Target, an actinomycete thioredoxin (possibly a single domain): MTMTLDNHDETVKDGIVLIDFWAEWCGPCKRFGPVFEKVSAANEDAVFAKVDTEDQQELAAKYGVTSIPTLVIYRDGIPVFGQPGALPESALTDVLGQVRELDMEQTRAQYEEQLKEAGRA

Starting nanobody, numbered sequentially along its chain: QVQLVESGGGLVQAGGSLRLSCAASGYTSILFGMGWYRQAPGKERELVAGIFLVTGIKYYADSVKGRFTISRDNAKNTVYLQMNSLKPEDTAVYYCAAKDPEKLLYVYWGQGTQVTVSS

Predicted complex (target, then binder):
């Protein structure tokens, strides 16, 4: 699906959501796109979304995107993976498998604790 | 804010091992991820291995799978890269990187540590 500033929050709040940040001028993005689509076809229980960083500059800025392609994965509204650079199919599939095995009660507790510690500075 | 200090680089013969360390300091722990990138002369910086600290999810480039292992010390904001069976092609400056807790894709970079693998 195409992700925009307007639909981002609703999309990421539930389930597993993968976000590919890309642009038309980006050669490596064009090579990663087919990998992303192929993995999407094998994982219909997850949302595969794309952000065109030329079109969605404010959304890209909120994430602090400094290079593309970049992949972010959410599960149940929590960012559980973020990685600049293209992943080969095997790595993307492996990461997605790890996301599915997360203990989300523990993960949410750890995430909230780390946000609190980051705010103490 | 976040300060990253790499150590463990150096010169080693092909087939040898090195262990890189990256300690994060400044004010608080790094929340989301730390990883290792490398850049050889005349080449683009490439991801080597990463770990997402909240979840323990790990990633390896295909070129280093089975030879390199990333790990973390949960009591310290430190990640390690164990590099075994080193090849001359692994020669590069290795950079530690960490992700900003608020801007998930903003990356802080260390100064780099040279790894040289002689044949």
């Amino acid at each position: 699906m195409t992700m925009t500033l307007d639909n981002h929050d609703e999309t990421v709040k539930d389930g597993i959501v993968l976000i590919d940040f890309w642009a038309e001028w980006c050669g490596p993005c064009k090579r990663f796109g087919p990998v992303f689509e192929k993995v999407s076809a094998a994982n219909e229980d997850a949302v595969f979304a794309k952000v065109d960083t030329e079109d969605q500059q404010e959304l890209a800025a909120k994430y602090g995107v400094t290079s593309i392609p970049t992949l972010v994965i959410y599960r149940d509204g929590i960012p559980v993976f973020g990685q600049p650079g293209a992943l080969p199919e095997s790595a993307l599939t492996d990461v997605l498998g790890q996301v599915r095995e997360l203990d989300m009660e523990q993960t949410r507790a750890q995430y909230e604790e780390q946000l609190k510690e980051a705010g103490r500075a | 804010q976040v300060q990253l200090v790499e150590s463990g680089g150096g010169l080693v013969q092909a087939g040898g091992s090195l262990r890189l360390s990256c300690a994060a300091s400044g004010y608080t722990s790094i929340l989301f991820g730390m990883g290792w990138y490398r850049q050889a002369p005349g080449k683009e910086r490439e991801l080597v291995a990463g770990i997402f600290l909240v979840t323990g999810i790990k990633y390896y480039a295909d070129s280093v799978k089975g030879r390199f292992t990333i790990s973390r010390d949960n009591a310290k904001n430190t990640v390690y890269l164990q590099m075994n069976s080193l090849k001359p092609e692994d020669t590069a400056v290795y950079y530690c990187a960490a992700k900003d807790p608020e801007k998930l894709l903003y990356v802080y970079w260390g100064q780099g540590t040279q790894v040289t693998v002689s044949s």

All structures and outcomes below came from computational prediction, and none was measured.

## Mutant 1

Thr28→Phe in CDR1 left predicted binding about the same as for the starting design, the first incumbent. Neither nanobody was placed confidently on the target, so no contacts could be compared.

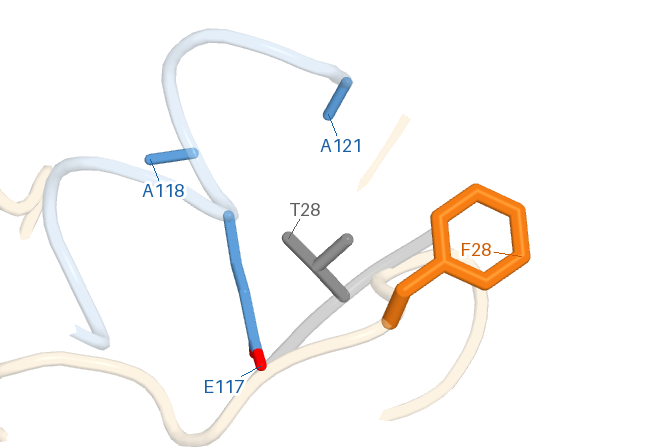
Thr28→Phe with target Glu117, Ala118 and Ala121, showing the old side chain in gray, the new one in orange and target residues in blue. Throughout, dashed lines are the polar contacts of just the one model drawn; the text follows the consensus of the predictions, so the two can differ.

## Mutant 2

Leu31→Ile in CDR1, with Lys99→Asp and Lys103→Thr in CDR3, made little difference to expected affinity. A binding pose emerged, but Asp99 only grazed target Gly82 and Pro84, Thr103 brushed target Tyr63, and Ile31 made no consistent contact.

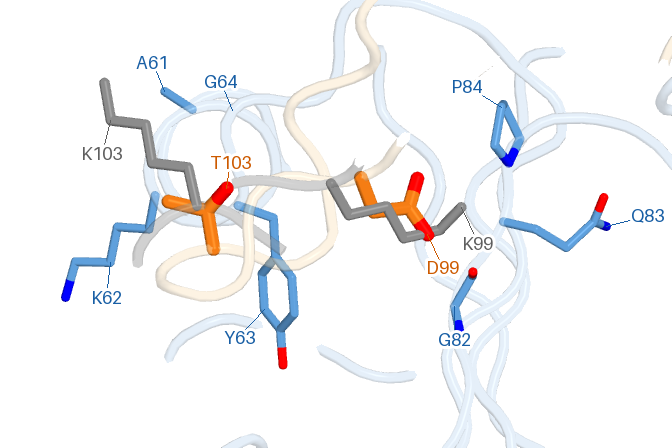
Lys103→Thr and Lys99→Asp with target Tyr63, Gly64, Gly82 and Pro84.

## Mutant 3

The CDR3 replacement Tyr106→Ser was predicted to bind about as well as the incumbent. Ser106 formed a main-chain hydrogen bond with target loop residue Gly64, which was evidently insufficient by itself.

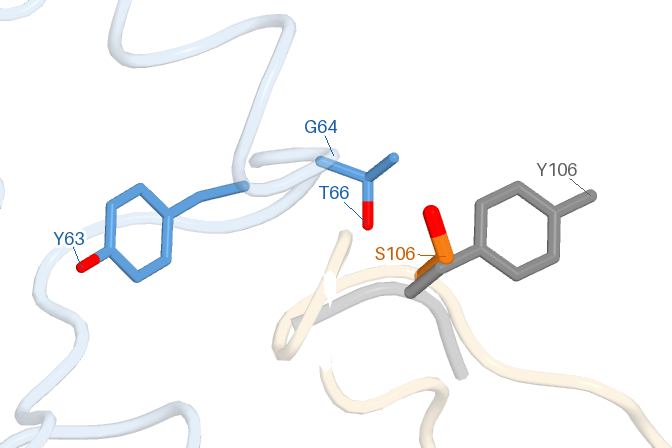
Tyr106→Ser with target Tyr63, Gly64 and Thr66.

## Mutant 4

Combining Thr28→Val and Leu31→Gln in CDR1 with Ile57→Phe in CDR2 gave a poorer predicted binder. Without a reliable pose before or after, the loss could not be traced to any contact or replacement.

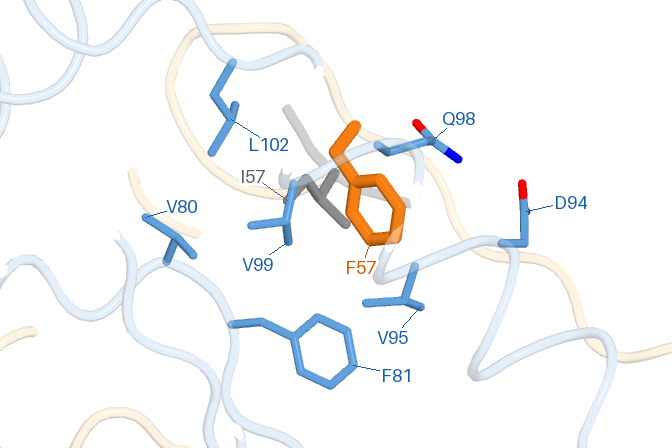
Ile57→Phe with target Phe81, Val95, Gln98, Val99 and Leu102.

## Mutant 5

Ser29→Lys in CDR1 and Leu105→Ser in CDR3 left expected affinity essentially unchanged. Lys29 lay near target Glu117, but despite their opposite charges the contact was marginal, as was that between Ser105 and target Thr66.

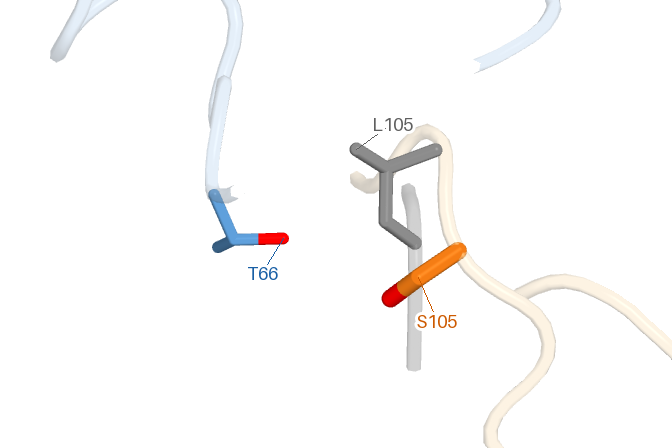
Leu105→Ser with target Thr66, with the old binder superposed on the new pose.

## Mutant 6

Leu31→Phe and Phe32→Tyr in CDR1, together with Lys103→Ile in CDR3, were expected to reduce affinity. These replacements added aromatic bulk and removed a charge, but the pose remained uncertain and offered no explanation.

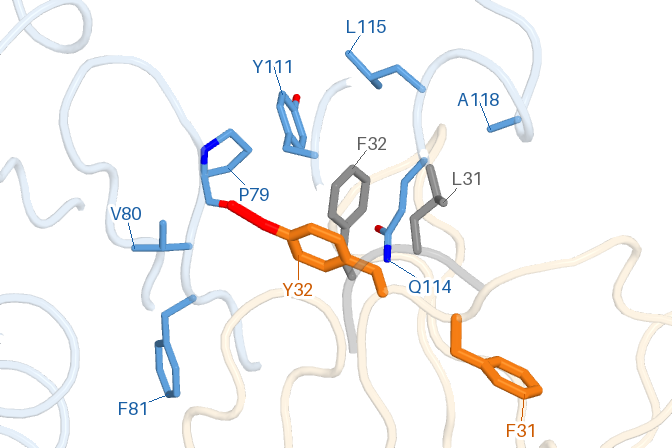
Phe32→Tyr and Leu31→Phe with target Pro79, Val80, Phe81, Tyr111 and Gln114.

## Mutant 7

With Ile57→His alone in CDR2, the nanobody was predicted to bind more weakly. No dependable contacts were available. The result suggested that a branched aliphatic side chain suited this position better than a polar ring, consistent with the loss in the Phe57-containing mutant 4.

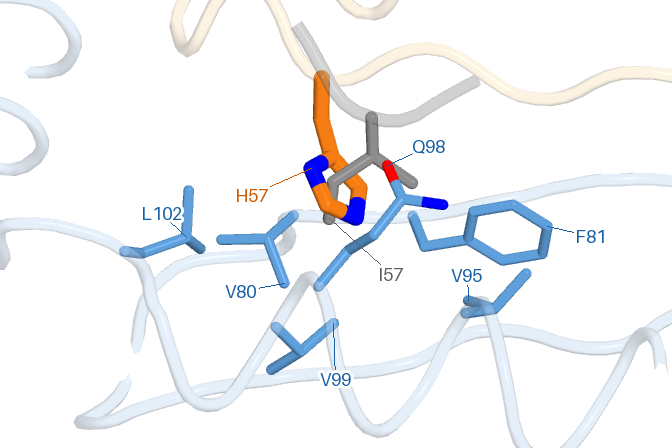
Ile57→His with target Phe81, Val95, Gln98, Val99 and Leu102.

## Mutant 8

Lys103→Ala and Leu105→Gly, both in CDR3, had no clear effect on predicted binding. The shortened residues made only glancing contacts, Ala103 with target Tyr63 and Gly64, and Gly105 with target Gly64 and Thr66.

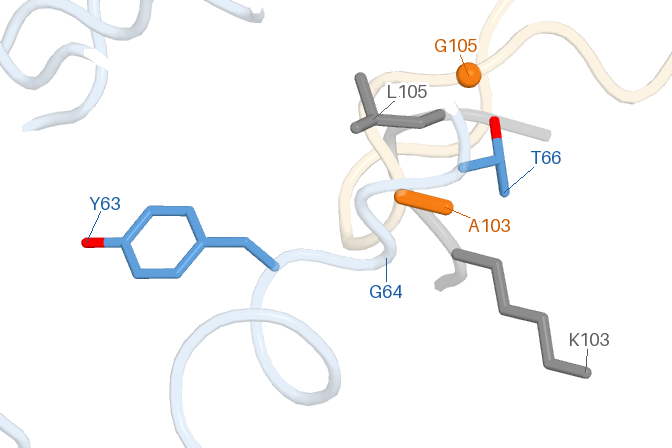
Leu105→Gly and Lys103→Ala with target Tyr63, Gly64 and Thr66, with the old binder superposed on the new pose.

## Mutant 9

Thr55→Leu in CDR2, with Lys99→Glu and Leu105→Arg in CDR3, produced a poorer predicted binder. The replacements removed a hydroxyl, reversed a charge and introduced another, but the unresolved pose did not reveal which mattered.

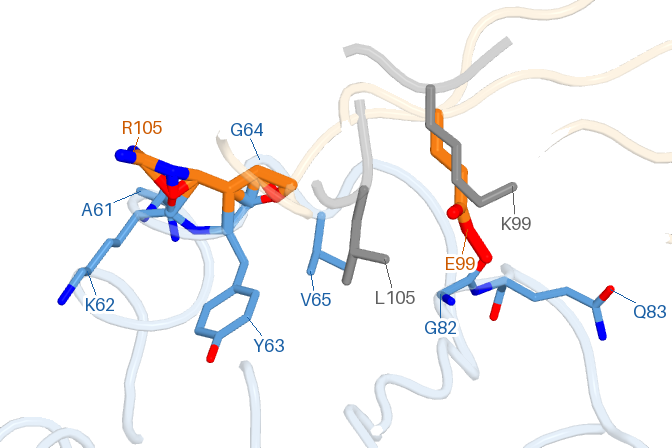
Leu105→Arg and Lys99→Glu with target Tyr63, Gly64, Gly82 and Gln83.

## Mutant 10

Predicted affinity was about level after Phe32→Leu in CDR1 and Lys99→Arg in CDR3. These replacements preserved hydrophobicity and positive charge, respectively, and the placement on the target stayed uncertain.

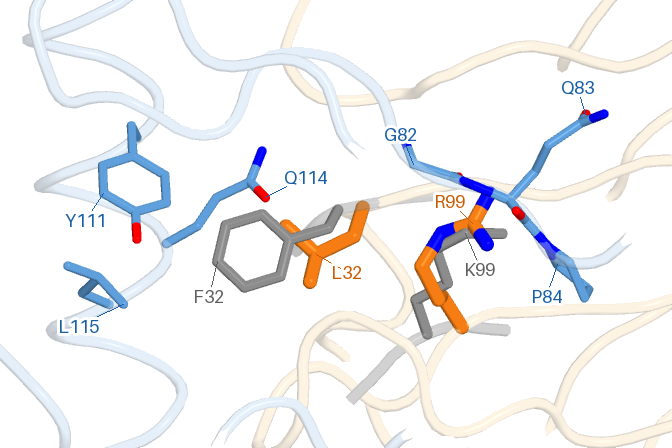
Lys99→Arg and Phe32→Leu with target Gly82, Gln83, Pro84 and Tyr111.

## Mutant 11

Tyr27→His in CDR1 neither raised nor lowered expected affinity appreciably. Exchanging one polar aromatic ring for another yielded no credible pose, and the starting design remained the incumbent.

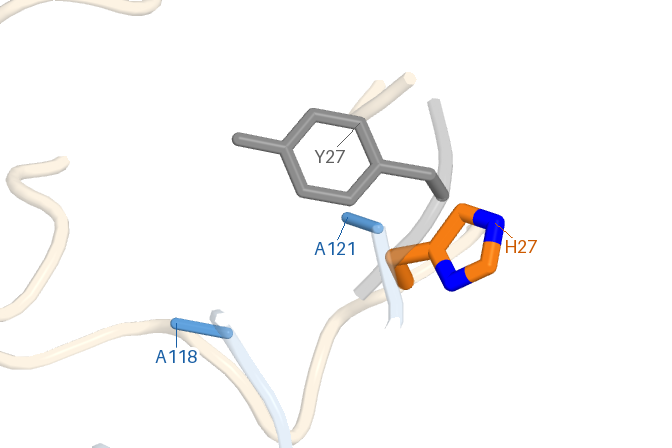
Tyr27→His with target Ala118 and Ala121.

## Mutant 12

Glu102→Leu and Leu105→Gly in CDR3 gave a better predicted binder, which became the incumbent. Where there had been no defined interface, binder Leu102 now rested against target helix residue Ala118, and Gly105 formed a main-chain hydrogen bond with target Tyr63.

Leucine is a more natural partner than glutamate for an alanine methyl group, and glycine may have let the two backbones approach closely. However, Gly105 had brought no gain alongside Ala103 in mutant 8, and Leu102 was never tested alone, so neither could take sole credit.

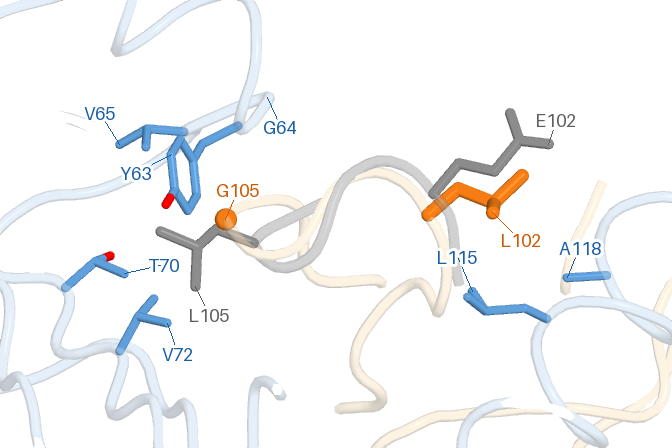
Leu105→Gly and Glu102→Leu with target Tyr63, Gly64, Leu115 and Ala118.

## Mutant 13

Pro101→Leu in CDR3 was expected to enhance affinity and was carried forward. Proline had lain against target Ala118, whereas leucine reached Tyr111, Gln114 and Leu115 on the same helical stretch. The longer nonpolar side chain probably covered this partly hydrophobic surface more fully.

CDR1 contacts also shifted. Tyr27 gained a hydrogen bond to the backbone of target Ala118, and the backbones of Ser29 and Leu31 bonded to target Gln114. In exchange, binder Ile30 stopped packing on target Gln114, Phe32 left target Tyr111, and framework Tyr37 lost its hydrogen bond to target Gln83.

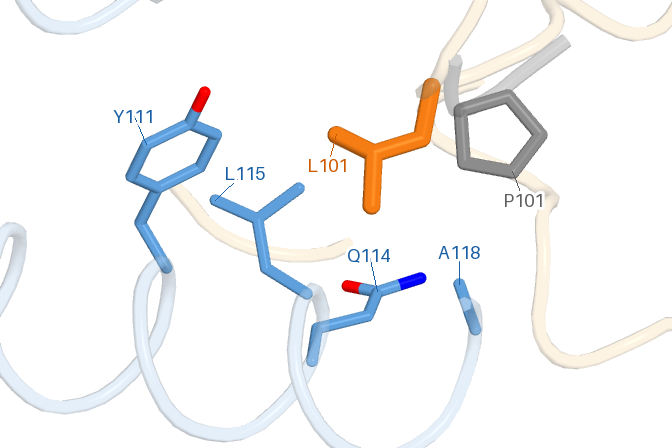
Pro101→Leu with target Tyr111, Gln114, Leu115 and Ala118.

## Mutant 14

The mutant carrying Leu31→Ala in CDR1 and Ile57→Thr in CDR2 was predicted to bind more weakly than the incumbent. Ile57 had packed against target Gln98, Val99 and Leu102, but the smaller, more polar threonine retained only Gln98. Ala31 scarcely reached target Gln114, to which the Leu31 backbone had been hydrogen bonded.

The bonds from Ser29 to target Gln114 and from Tyr37 to the target Pro84 backbone also disappeared. New contacts, including main-chain bonds from Tyr106 to target Tyr63 and Gly64, did not compensate. Reduced hydrophobic packing at position 57 would fit mutant 7, although Ala31 may have contributed.

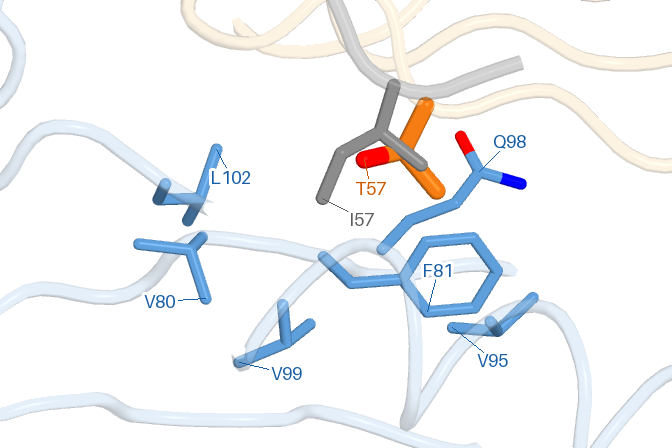
Ile57→Thr with target Gln98, Val99 and Leu102.

## Mutant 15

Phe32→Ile in CDR1 and Gly105→Tyr in CDR3 made a far poorer predicted binder. In the incumbent, Phe32 had covered target strand residues Pro79, Val80 and Phe81, and Gly105 had bonded to the target Tyr63 backbone. The mutant could no longer be positioned with confidence. Isoleucine may have fitted the strand less well than a flat ring, or tyrosine may have crowded the backbone pairing, but these effects were not separated.

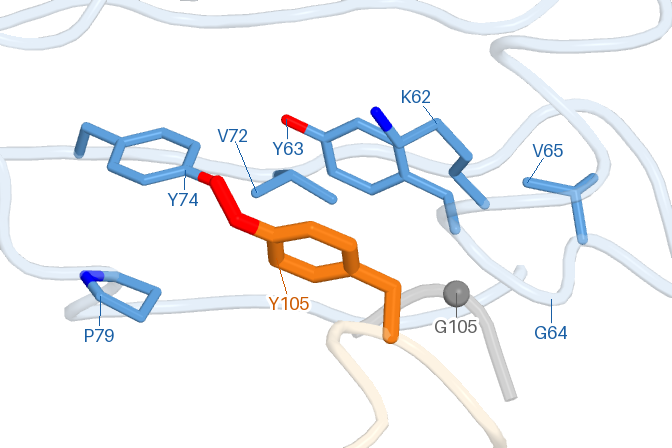
Gly105→Tyr with target Tyr63, Gly64, Val72 and Pro79.

## Mutant 16

After Lys99→Ile and Tyr106→Leu in CDR3, the nanobody was predicted to bind more tightly and became the incumbent. Lys99 had packed along target Gly82, Gln83 and Pro84, while Ile99 touched only Gln83. Tyr106 had lain against target Gly64 and Thr66, while Leu106 formed a main-chain hydrogen bond with Gly64. The bond from Leu31 to target Gln114 was lost.

Removing a charge from beside an uncharged strand may have helped, but the contacts did not clearly explain the gain. The Gly64 bond was not specific to leucine, having also appeared with serine and tyrosine.

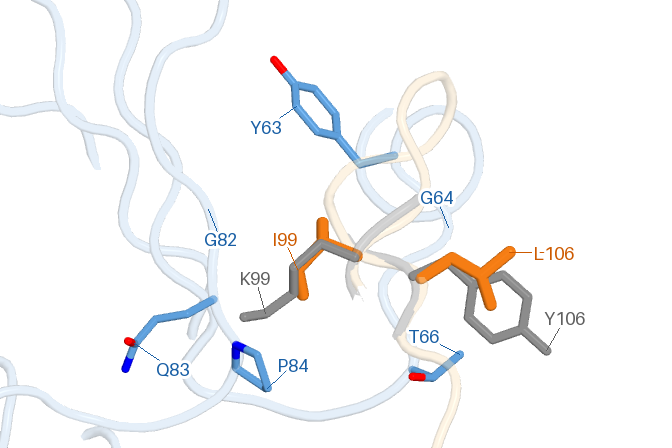
Lys99→Ile and Tyr106→Leu with target Gly64, Thr66, Gly82, Gln83 and Pro84.

## Mutant 17

Leu31→Ile in CDR1, Phe52→Ile in CDR2 and Val107→Gln in CDR3 yielded a far better predicted binder, and all were kept. Leu31 had only skimmed target Gln114, whereas the Ile31 backbone hydrogen bonded to it. Ile52 retained the packing of Phe52 on target Phe81 but not on Gly82. Gln107, like valine before it, lay against target Pro84.

Elsewhere, Tyr37 regained its bond to target Gln83, Ile57 reached target Val95, and Ile99 reached target Pro84. Packing of Tyr37 on target Pro84 and of Val54 on target Gln114 was lost, as was a salt bridge between binder Glu44 and target Arg31. The smaller residue at 52 may have let its neighbours settle closer, although no replacement was tested alone.

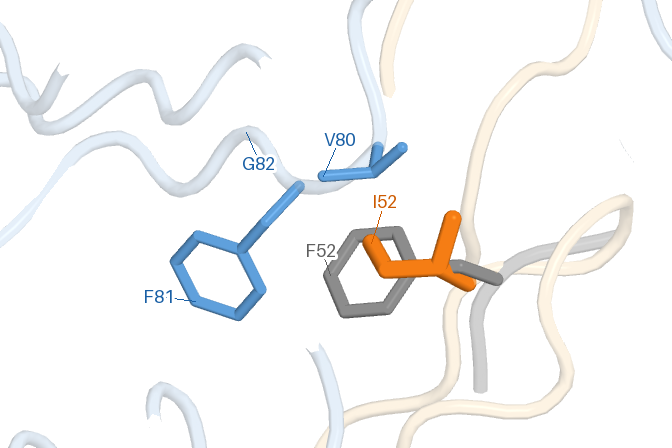
Phe52→Ile with target Val80, Phe81 and Gly82.

## Final design and target preferences

Mutant 17 was the best design overall, with a confidently modelled interface and far tighter predicted binding than the start. It carried Leu31→Ile, Phe52→Ile, Lys99→Ile, Pro101→Leu, Glu102→Leu, Leu105→Gly, Tyr106→Leu and Val107→Gln.

Final sequence: QVQLVESGGGLVQAGGSLRLSCAASGYTSIIFGMGWYRQAPGKERELVAGIILVTGIKYYADSVKGRFTISRDNAKNTVYLQMNSLKPEDTAVYYCAAIDLLKLGLQYWGQGTQVTVSS

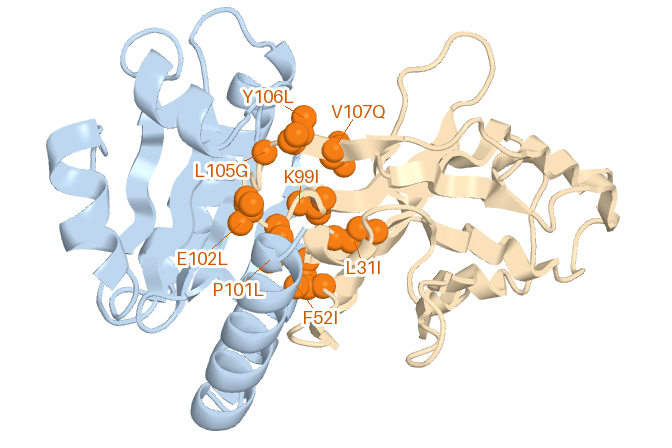
The final complex, with the target in pale blue, the binder in pale orange and side chains that differ from the start as orange spheres.

The predictions favored nonpolar coverage of the target strand around Phe81 and the nearby helices. Binder Phe32 supplied an aromatic ring for target Pro79 to Phe81, and the branched Ile52 and Ile57 also met Phe81, with Ile57 extending to target Val95, Val99 and Leu102. Leucine at binder position 101, against target Tyr111, Gln114 and Leu115, was the only individually demonstrated gain in predicted affinity.

Hydrogen bonds surrounded this packing. Binder Leu104, Gly105 and Leu106 paired main chains with target Tyr63 and Gly64, and the backbones of Ser29 and Ile31 engaged target Gln114. Hydroxyl-bearing binder residues supplied further bonds: Tyr37 and Tyr59 to target Gln83, Thr55 to the target Val80 backbone, and Tyr27 to the target Ala118 backbone.

The predictions disfavored histidine at binder position 57. With less certainty, because the replacements came in combination, they also argued against threonine or phenylalanine there, against tyrosine or arginine at 105, and against giving up Phe32 once the interface had formed.